A methionine on a strand of a bacterial thioredoxin domain-containing protein marks the site studied here. Around it lie two phenylalanines, the exposed face of a helix and a stretch near the chain's end. The binder is a nanobody.

Target sequence: MGEAMIHEITDENFESEVMDAGTPCIIEFTSDWCVLCKDMVPAFEKVAEELGDKVKFCNVDTGKQRKLGITFAVGSLPYVVYVANGEMTPLFDELVSVDRLRERVQFMLDGGEVATTRPVNLAHLHR

Starting nanobody: QVQLVESGGGLVQPGGSLRLSCVDSRSLISISVMNWYRQAPGKERELVAALMLFGITAYADSVKGRFTISRDNAKNTVYLQMRDLKPEDTAVYYCNLLIVETGELGPWGQGTQVTVSS

The two are predicted to dock like this:
């Protein structure tokens, strides 16, 4: 089981694939028109190879999945969130390196509290 | 246009608890993202908690572990349970909603004052 798996999530399968998954999920929001999202692909795949046995790596195409884009208040892309125990934590709203992504995902898996008191990036919920 | 009414604020000592309520007379909370915001004097309004579709929650880092957002669809009410209150939590608290299918936002209400005095 060394194969990375990035699960495609839709408005229709979100509940079964994320809420009912029984594991934490990392969700990247992207679109086909997002140039920076293409640059994020290698980092996302690499961390999925490394940590995929501990957390489910997911992708949402905001160009097709309107309800999820609105529900998560997706503004800028790429946007990455952590979902566990019914709670969402924004991780990044910009392109990041593989090292930054790995560090933050591992921090969340370790039961992490934010080491700095940054505002939660939920401003997009108010459009 | 959506009408939301906040209540439950008050004066409390540090370490105390309050439960805020947000009542939606149009019964739209089950199809909406529900948010609690707060605004302290001289500061910008900030998001405190969100309750999304499928029951997903999110919290500002400053309130994580102390505040809990929830809803009761039968009563058309969203709650913000606040525990271990601190002077920094002093603000006017507002609820607002976003109807997911249409993107429609409700207007801001008058809010409810929470004062935590040492």
């Amino acid at each position: 089981m060394g194969e990375a798996m990035i699960h495609e999530i839709t408005d229709e399968n979100f509940e079964s694939e994320v809420m009912d998954a029984g594991t934490p999920c990392i969700i990247e929001f992207t679109s086909d028109w997002c140039v920076l999202c293409k640059d994020m692909v290698p980092a996302f795949e690499k961390v999925a190879e490394e940590l995929g046995d501990k957390v489910k790596f997911c992708n949402v195409d905001t160009g097709k999945q309107r309800k999820l884009g609105i529900t998560f208040a997706v503004g800028s892309l790429p946007y990455v969130v952590y979902v566990a125990n019914g709670e969402m934590t924004p991780l990044f709203d910009e392109l990041v390196s593989v090292d930054r992504l790995r560090e933050r995902v591992q921090f969340m898996l370790d039961g992490g509290e934010v080491a700095t008191t940054r505002p939660v990036n939920l401003a997009h919920l108010h459009r | 246009q959506v009408q939301l009414v906040e209540s439950g604020g008050g004066l409390v000592q540090p370490g105390g608890s309050l439960r805020l309520s947000c009542v939606d007379s149009r019964s739209l909370i089950s199809i909406s993202v529900m948010n609690w915001y707060r605004q302290a004097p001289g500061k910008e309004r900030e998001l405190v908690a969100a309750l999304m579709l499928f029951g997903i929650t999110a919290y500002a880092d400053s309130v994580k572990g102390r505040f809990t957002i929830s809803r009761d669809n039968a009563k058309n009410t969203v709650y913000l349970q606040m525990r271990d209150l601190k002077p920094e939590d002093t603000a006017v608290y507002y609820c607002n909603l976003l109807i997911v299918e249409t993107g429609e936002l409700g207007p801001w209400g008058q809010g409810t004052q929470v004062t935590v005095s040492s």

All structures and effects described here come from computation, with none measured in an experiment. Residues are numbered sequentially along each chain, not by an antibody scheme.

At the start, the nanobody's CDR2 loop covers target M88 and reaches F14, M19 and F72. CDR1 and CDR3 meet the target helix bearing K67, I70 and T71, while the framework touches target L122, L125 and H126. Each step alters the current lead, initially this starting design, and is compared with it.

What does L53I/G55L/G103L do across CDR2 and CDR3?

Result: Computed binding goes down sharply, and the variant cannot be placed reliably on the target. In the lead, binder L53 rests on target T71, G55 grazes target G86, and G103 has no lasting contact. Replacing two glycines with leucine may restrict the loops, but no single change can be blamed.

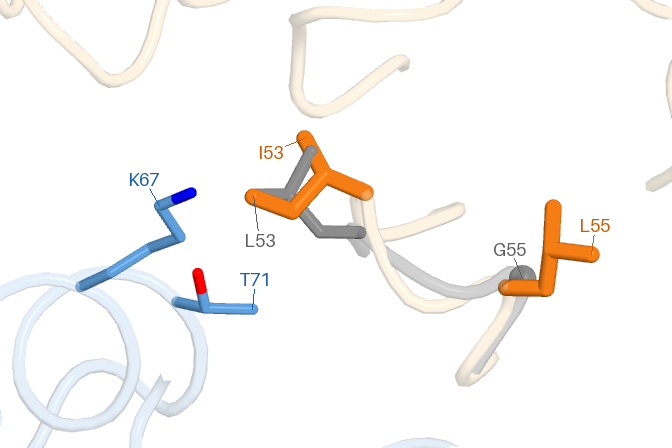
L53I and G55L near target K67 and T71, with old side chains in gray, new ones in orange and target residues in blue. Throughout, dashed lines are the polar contacts of just the one model drawn; a bond that most other predictions lack is treated as absent in the text.

How does L98Q/L105N fare in CDR3?

Result: Predicted affinity is about the same, so the lead is kept. Binder Q98 lies against target I70 as the leucine did, while N105 gives up a faint contact with target H126. Glutamine's methylene groups may supply enough nonpolar surface to stand in for leucine.

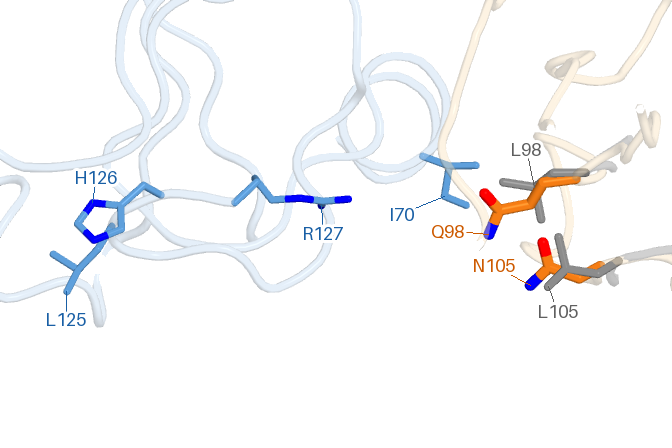
L98Q and L105N with target I70, L125, H126 and R127.

What follows from E101L, also in CDR3?

Result: Predicted affinity decreases greatly, and no dependable complex emerges. Binder E101 only brushes target R66, so its contacts do not explain a loss this large. Its negative charge may suit the nearby target R66 and K67, or it may help shape the loop.

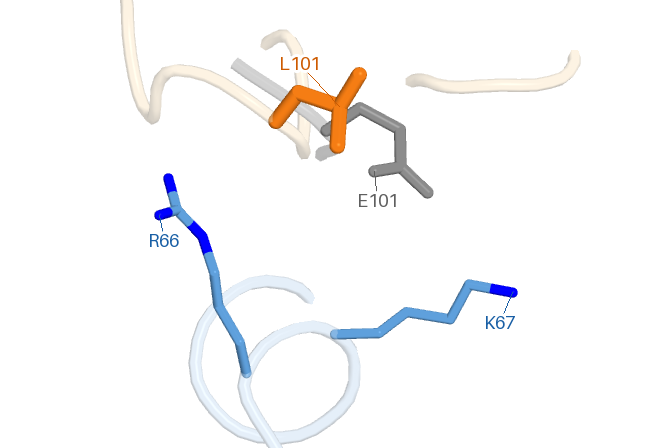
E101L beside target R66 and K67.

How does L53F/G55A/G103Y compare with the lead?

Result: The variant is inferior by the score, and the nanobody shifts on the target. Binder F53 meets target K67 instead of T71, A55 loses the light touch on G86, and Y103 reaches R66 and I70. Binder F54 also gains target K67, L68 and T71.

However, binder V33 leaves target T71, L98 leaves I70, and T57 loses its backbone hydrogen bond to M88. The new aromatic contacts apparently fail to repay the disturbance.

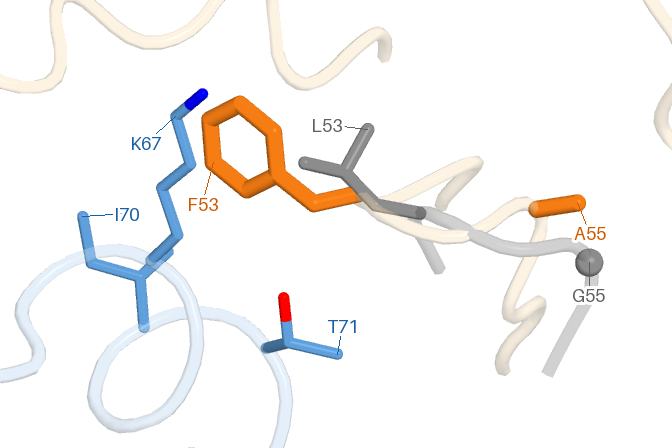
L53F and G55A with target K67, I70 and T71.

What happens with N35D/I56D/L98H, one change in each CDR?

Result: The design is expected to be a much weaker binder, and its position is uncertain. In the lead, binder N35 skims target L125, L98 touches I70, and I56 nestles among F14, M19, F72 and M88. A charge in that greasy pocket is a plausible cause, though three changes are mixed here.

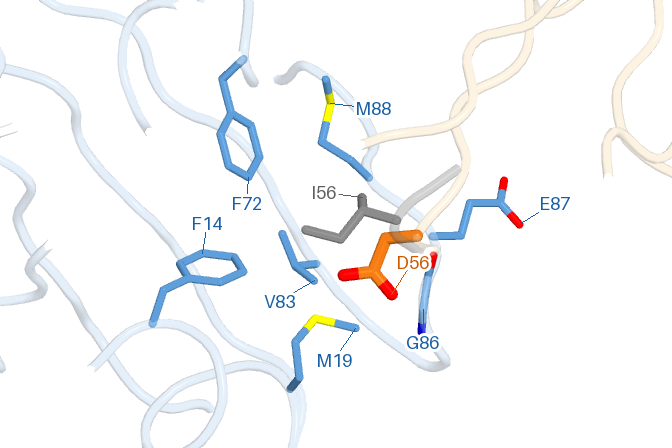
I56D, overlaid on the earlier design's pose, among target F14, M19, F72 and M88.

What does I56D do alone?

Result: Predicted affinity is far lower, again without a trustworthy binding mode. This change is therefore enough by itself to produce a large loss. Aspartate offers less nonpolar surface than isoleucine, and burying its carboxylate among the target's phenylalanines and methionines would strip away water with little compensation.

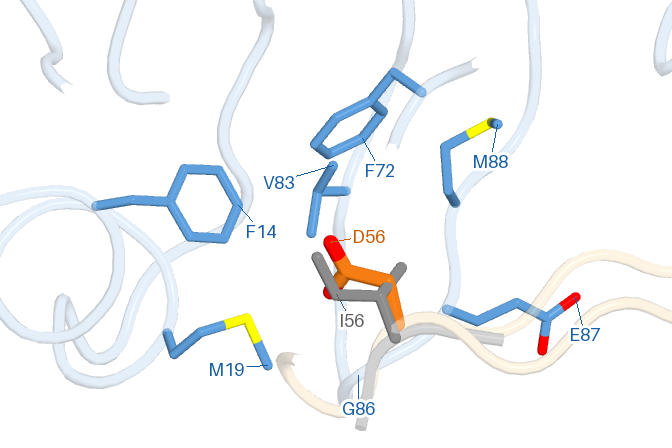
I56D, set on the earlier design's pose, with target F14, M19, F72, E87 and M88.

Where does I56V/Y59V/V100Q leave the design?

Result: It is far inferior by the score, with no convincing placement. Valine keeps binder position 56 nonpolar but is one carbon smaller. The other changes remove the Y59 ring from beside target E87 and put a polar group where V100 meets target K67 and I70. With three contact points altered together, valine at 56 cannot be judged separately.

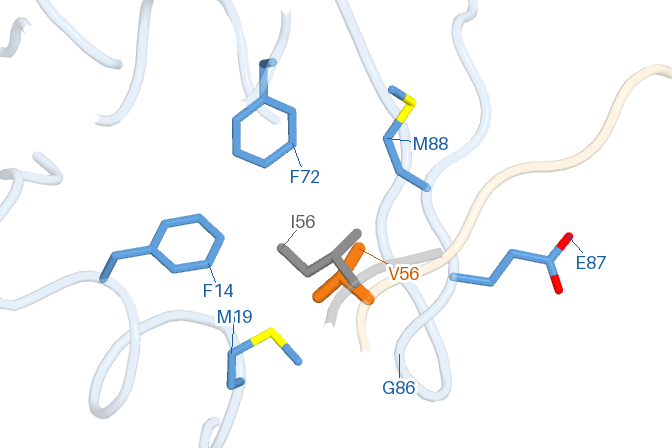
I56V, superimposed on the earlier design's pose, near target F14, M19, F72 and M88.

What is the effect of L53F by itself?

Result: Computed binding goes down. Binder F53 again trades target T71 for K67, which binder F54 also picks up. Meanwhile, binder V33, L98 and V100 lose their contacts with target T71, I70 and K67, respectively. The bulky ring seems to push its neighbours off the helix, which could also account for part of the loss with L53F/G55A/G103Y.

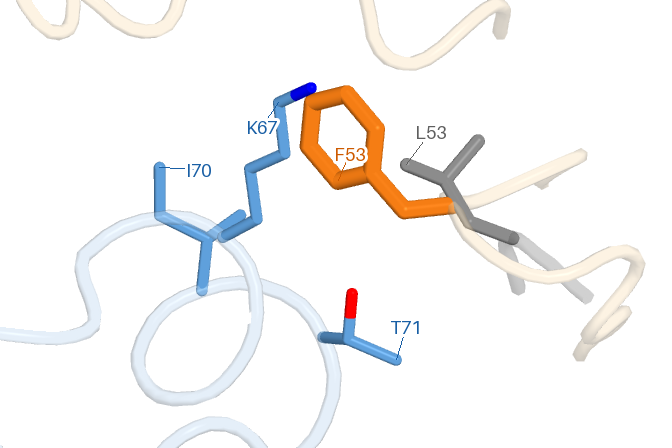
L53F next to target K67, I70 and T71.

How does N35I/L53H/I56N turn out?

Result: Predicted affinity decreases steeply, and the complex cannot be modelled with confidence. Binder position 35, near target L125, becomes nonpolar, and position 53, on target T71, receives a ring. Position 56 takes a polar amide into the hydrophobic pocket. The latter two echo earlier unfavorable changes, but their shares cannot be separated.

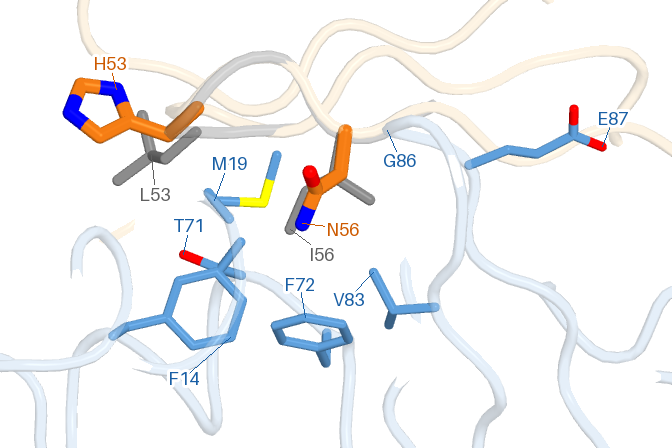
I56N and L53H, laid over the earlier design's pose, with target F14, M19, T71 and F72.

What comes of G55N in CDR2?

Result: Computed binding is essentially unchanged, and the lead stays. Binder N55 grazes target G86 much as glycine did, while binder L53 slips off target T71. Asparagine can adopt backbone angles often taken by glycine, which may explain the tolerance. The L53 contact also looks dispensable.

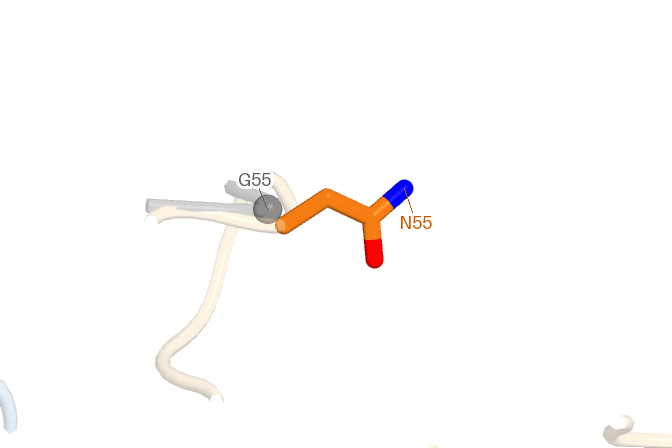
G55N, with no target residue near enough to be drawn.

How does the target respond to F54Y/I56W?

Result: Predicted affinity is much lower, and no reliable arrangement is found. Binder F54, which lies against target F14 and E15, gains a hydroxyl, while position 56 gains a large double ring. Tryptophan may overfill the pocket despite being hydrophobic, although the tyrosine could also contribute.

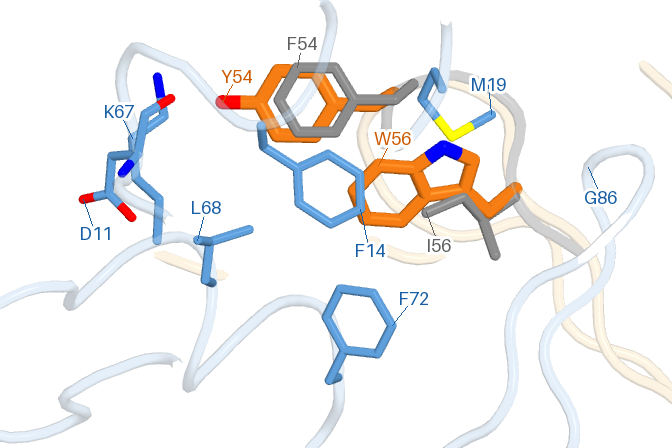
I56W and F54Y, placed on the earlier design's pose, around target F14, M19, L68 and F72.

What does N35P/T57N bring?

Result: Computed binding goes down a long way, leaving the docking in doubt. In the lead, binder T57 pairs its backbone with target G86 and M88 and makes a further hydrogen bond to the G86 backbone. Asparagine favors an extended strand less than threonine does. Proline at binder position 35, near target L125, may also distort the nanobody's own sheet, so either change could be responsible.

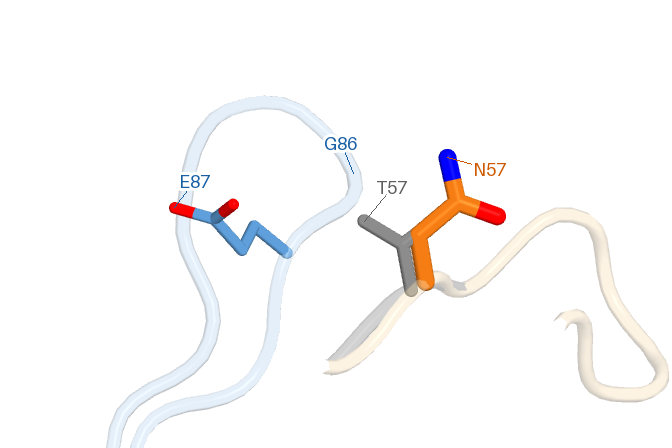
T57N alongside target G86 and E87.

What about I56S on its own?

Result: The variant is expected to be a far weaker binder, with no well-defined position. Serine is uncharged, so charge alone cannot explain the sensitivity of binder position 56. Both serine and aspartate probably leave the space among target F14, M19, F72 and M88 without a well-fitting nonpolar occupant.

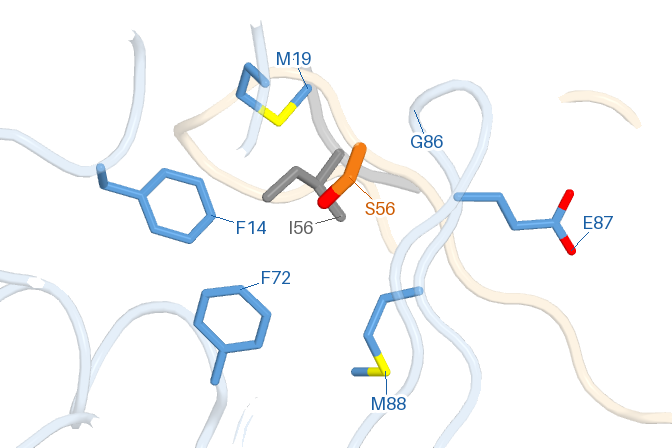
I56S, mapped onto the earlier design's pose, amid target F14, M19, F72 and M88.

How does L105Y perform in CDR3?

Result: Predicted affinity increases, and this variant becomes the current lead. Binder Y105 lightly touches target L125, whereas leucine lightly touched H126. Elsewhere, binder M52 gains a contact with target F72. The tyrosine's own contact hardly explains the gain, which may come from a subtle reseating of the nanobody.

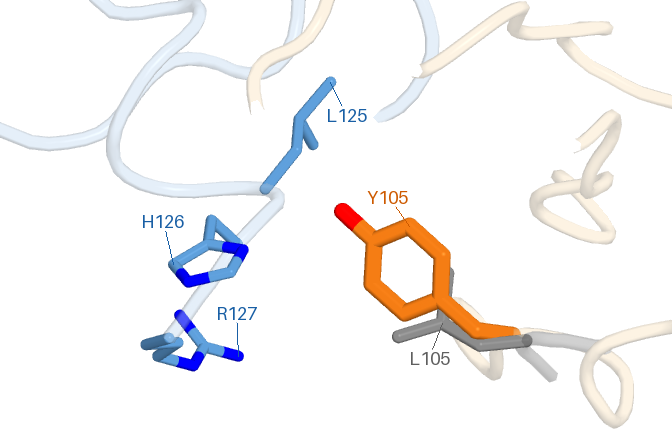
L105Y near target L125, H126 and R127.

What does M52L/G106S do on top of L105Y?

Result: The design is superior by the score, and both changes carry forward. Binder L52 keeps methionine's contacts with target T71 and F72 but loses M88, while binder I56 adds target E87. S106, like the glycine before it, has no persistent target contact. Leucine may fit with less loss of flexibility, and serine may steady CDR3, but neither is tested alone.

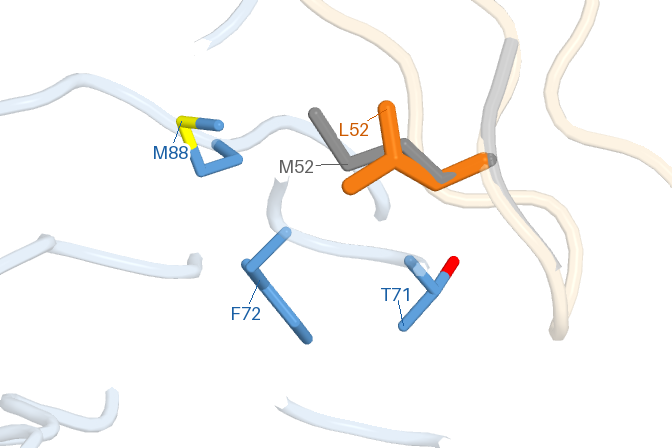
M52L with target T71, F72 and M88.

What is the outcome of L53G/A58Y/Y59K in CDR2?

Result: Predicted affinity is higher, and the variant takes over as the current lead. Where binder A58 touched only target M88, Y58 spans M88, P90 and L122. Binder K59 forms a salt bridge with target E87, which tyrosine merely leaned against.

Binder G53 gives up the contacts leucine had in the preceding lead, with target K67 and T71. Binder L52 now reaches target M88, while L47 loses L122 and I56 loses E87. Broader nonpolar cover and a matched charge plausibly outweigh these losses, though the credit belongs to the three changes together.

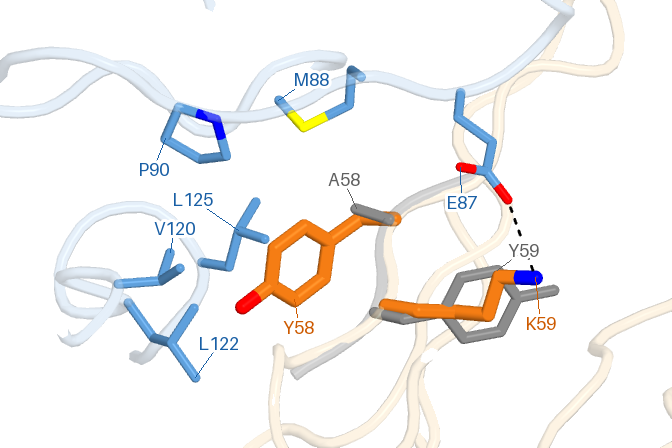
A58Y and Y59K with target E87, M88, P90 and L122.

The best design overall carries M52L/L53G/A58Y/Y59K/L105Y/G106S. It is expected to be a much stronger binder than the starting nanobody, and its interface is modelled with confidence.

Final nanobody: QVQLVESGGGLVQPGGSLRLSCVDSRSLISISVMNWYRQAPGKERELVAALLGFGITYKADSVKGRFTISRDNAKNTVYLQMRDLKPEDTAVYYCNLLIVETGEYSPWGQGTQVTVSS

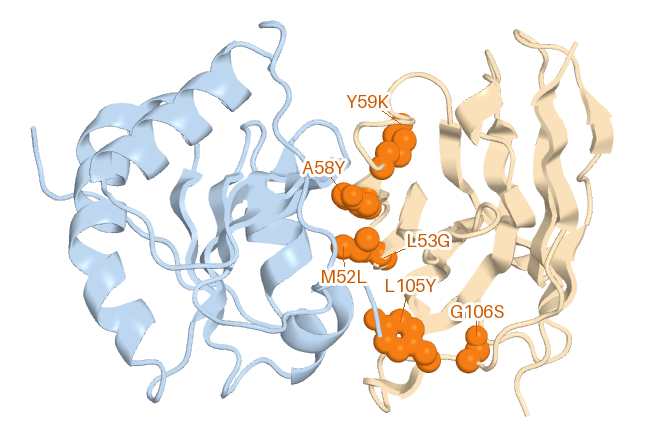
The whole final complex, with the target in pale blue, the binder in pale orange and side chains that differ from the start as orange spheres.

For this target, the predictions favor a binder that covers the hydrophobic patch of F14, M19, F72 and M88 with well-sized nonpolar side chains. Binder I56 is central, flanked by L52 and F54. They also favor keeping binder T57, whose backbone pairs with target G86 and M88. In the best design, an aromatic ring at binder position 58 extends toward target P90 and L122, and a positive charge at 59 meets target E87.

On the target helix, the favored design keeps binder V33 against T71 and L98 and V100 against I70, with glutamine apparently tolerated at 98. Framework Y37 and L47 meet target H126 and L125. Tyrosine is preferred to leucine at binder position 105, and glutamate to leucine at 101, although neither makes much contact.

The predictions argue against small polar or acidic residues at binder position 56 and against phenylalanine at 53, where no side chain seems to be needed. Valine, asparagine and tryptophan at 56, proline at 35 and asparagine at 57 also call for caution, though each fares poorly only in company with other changes and is never tried alone.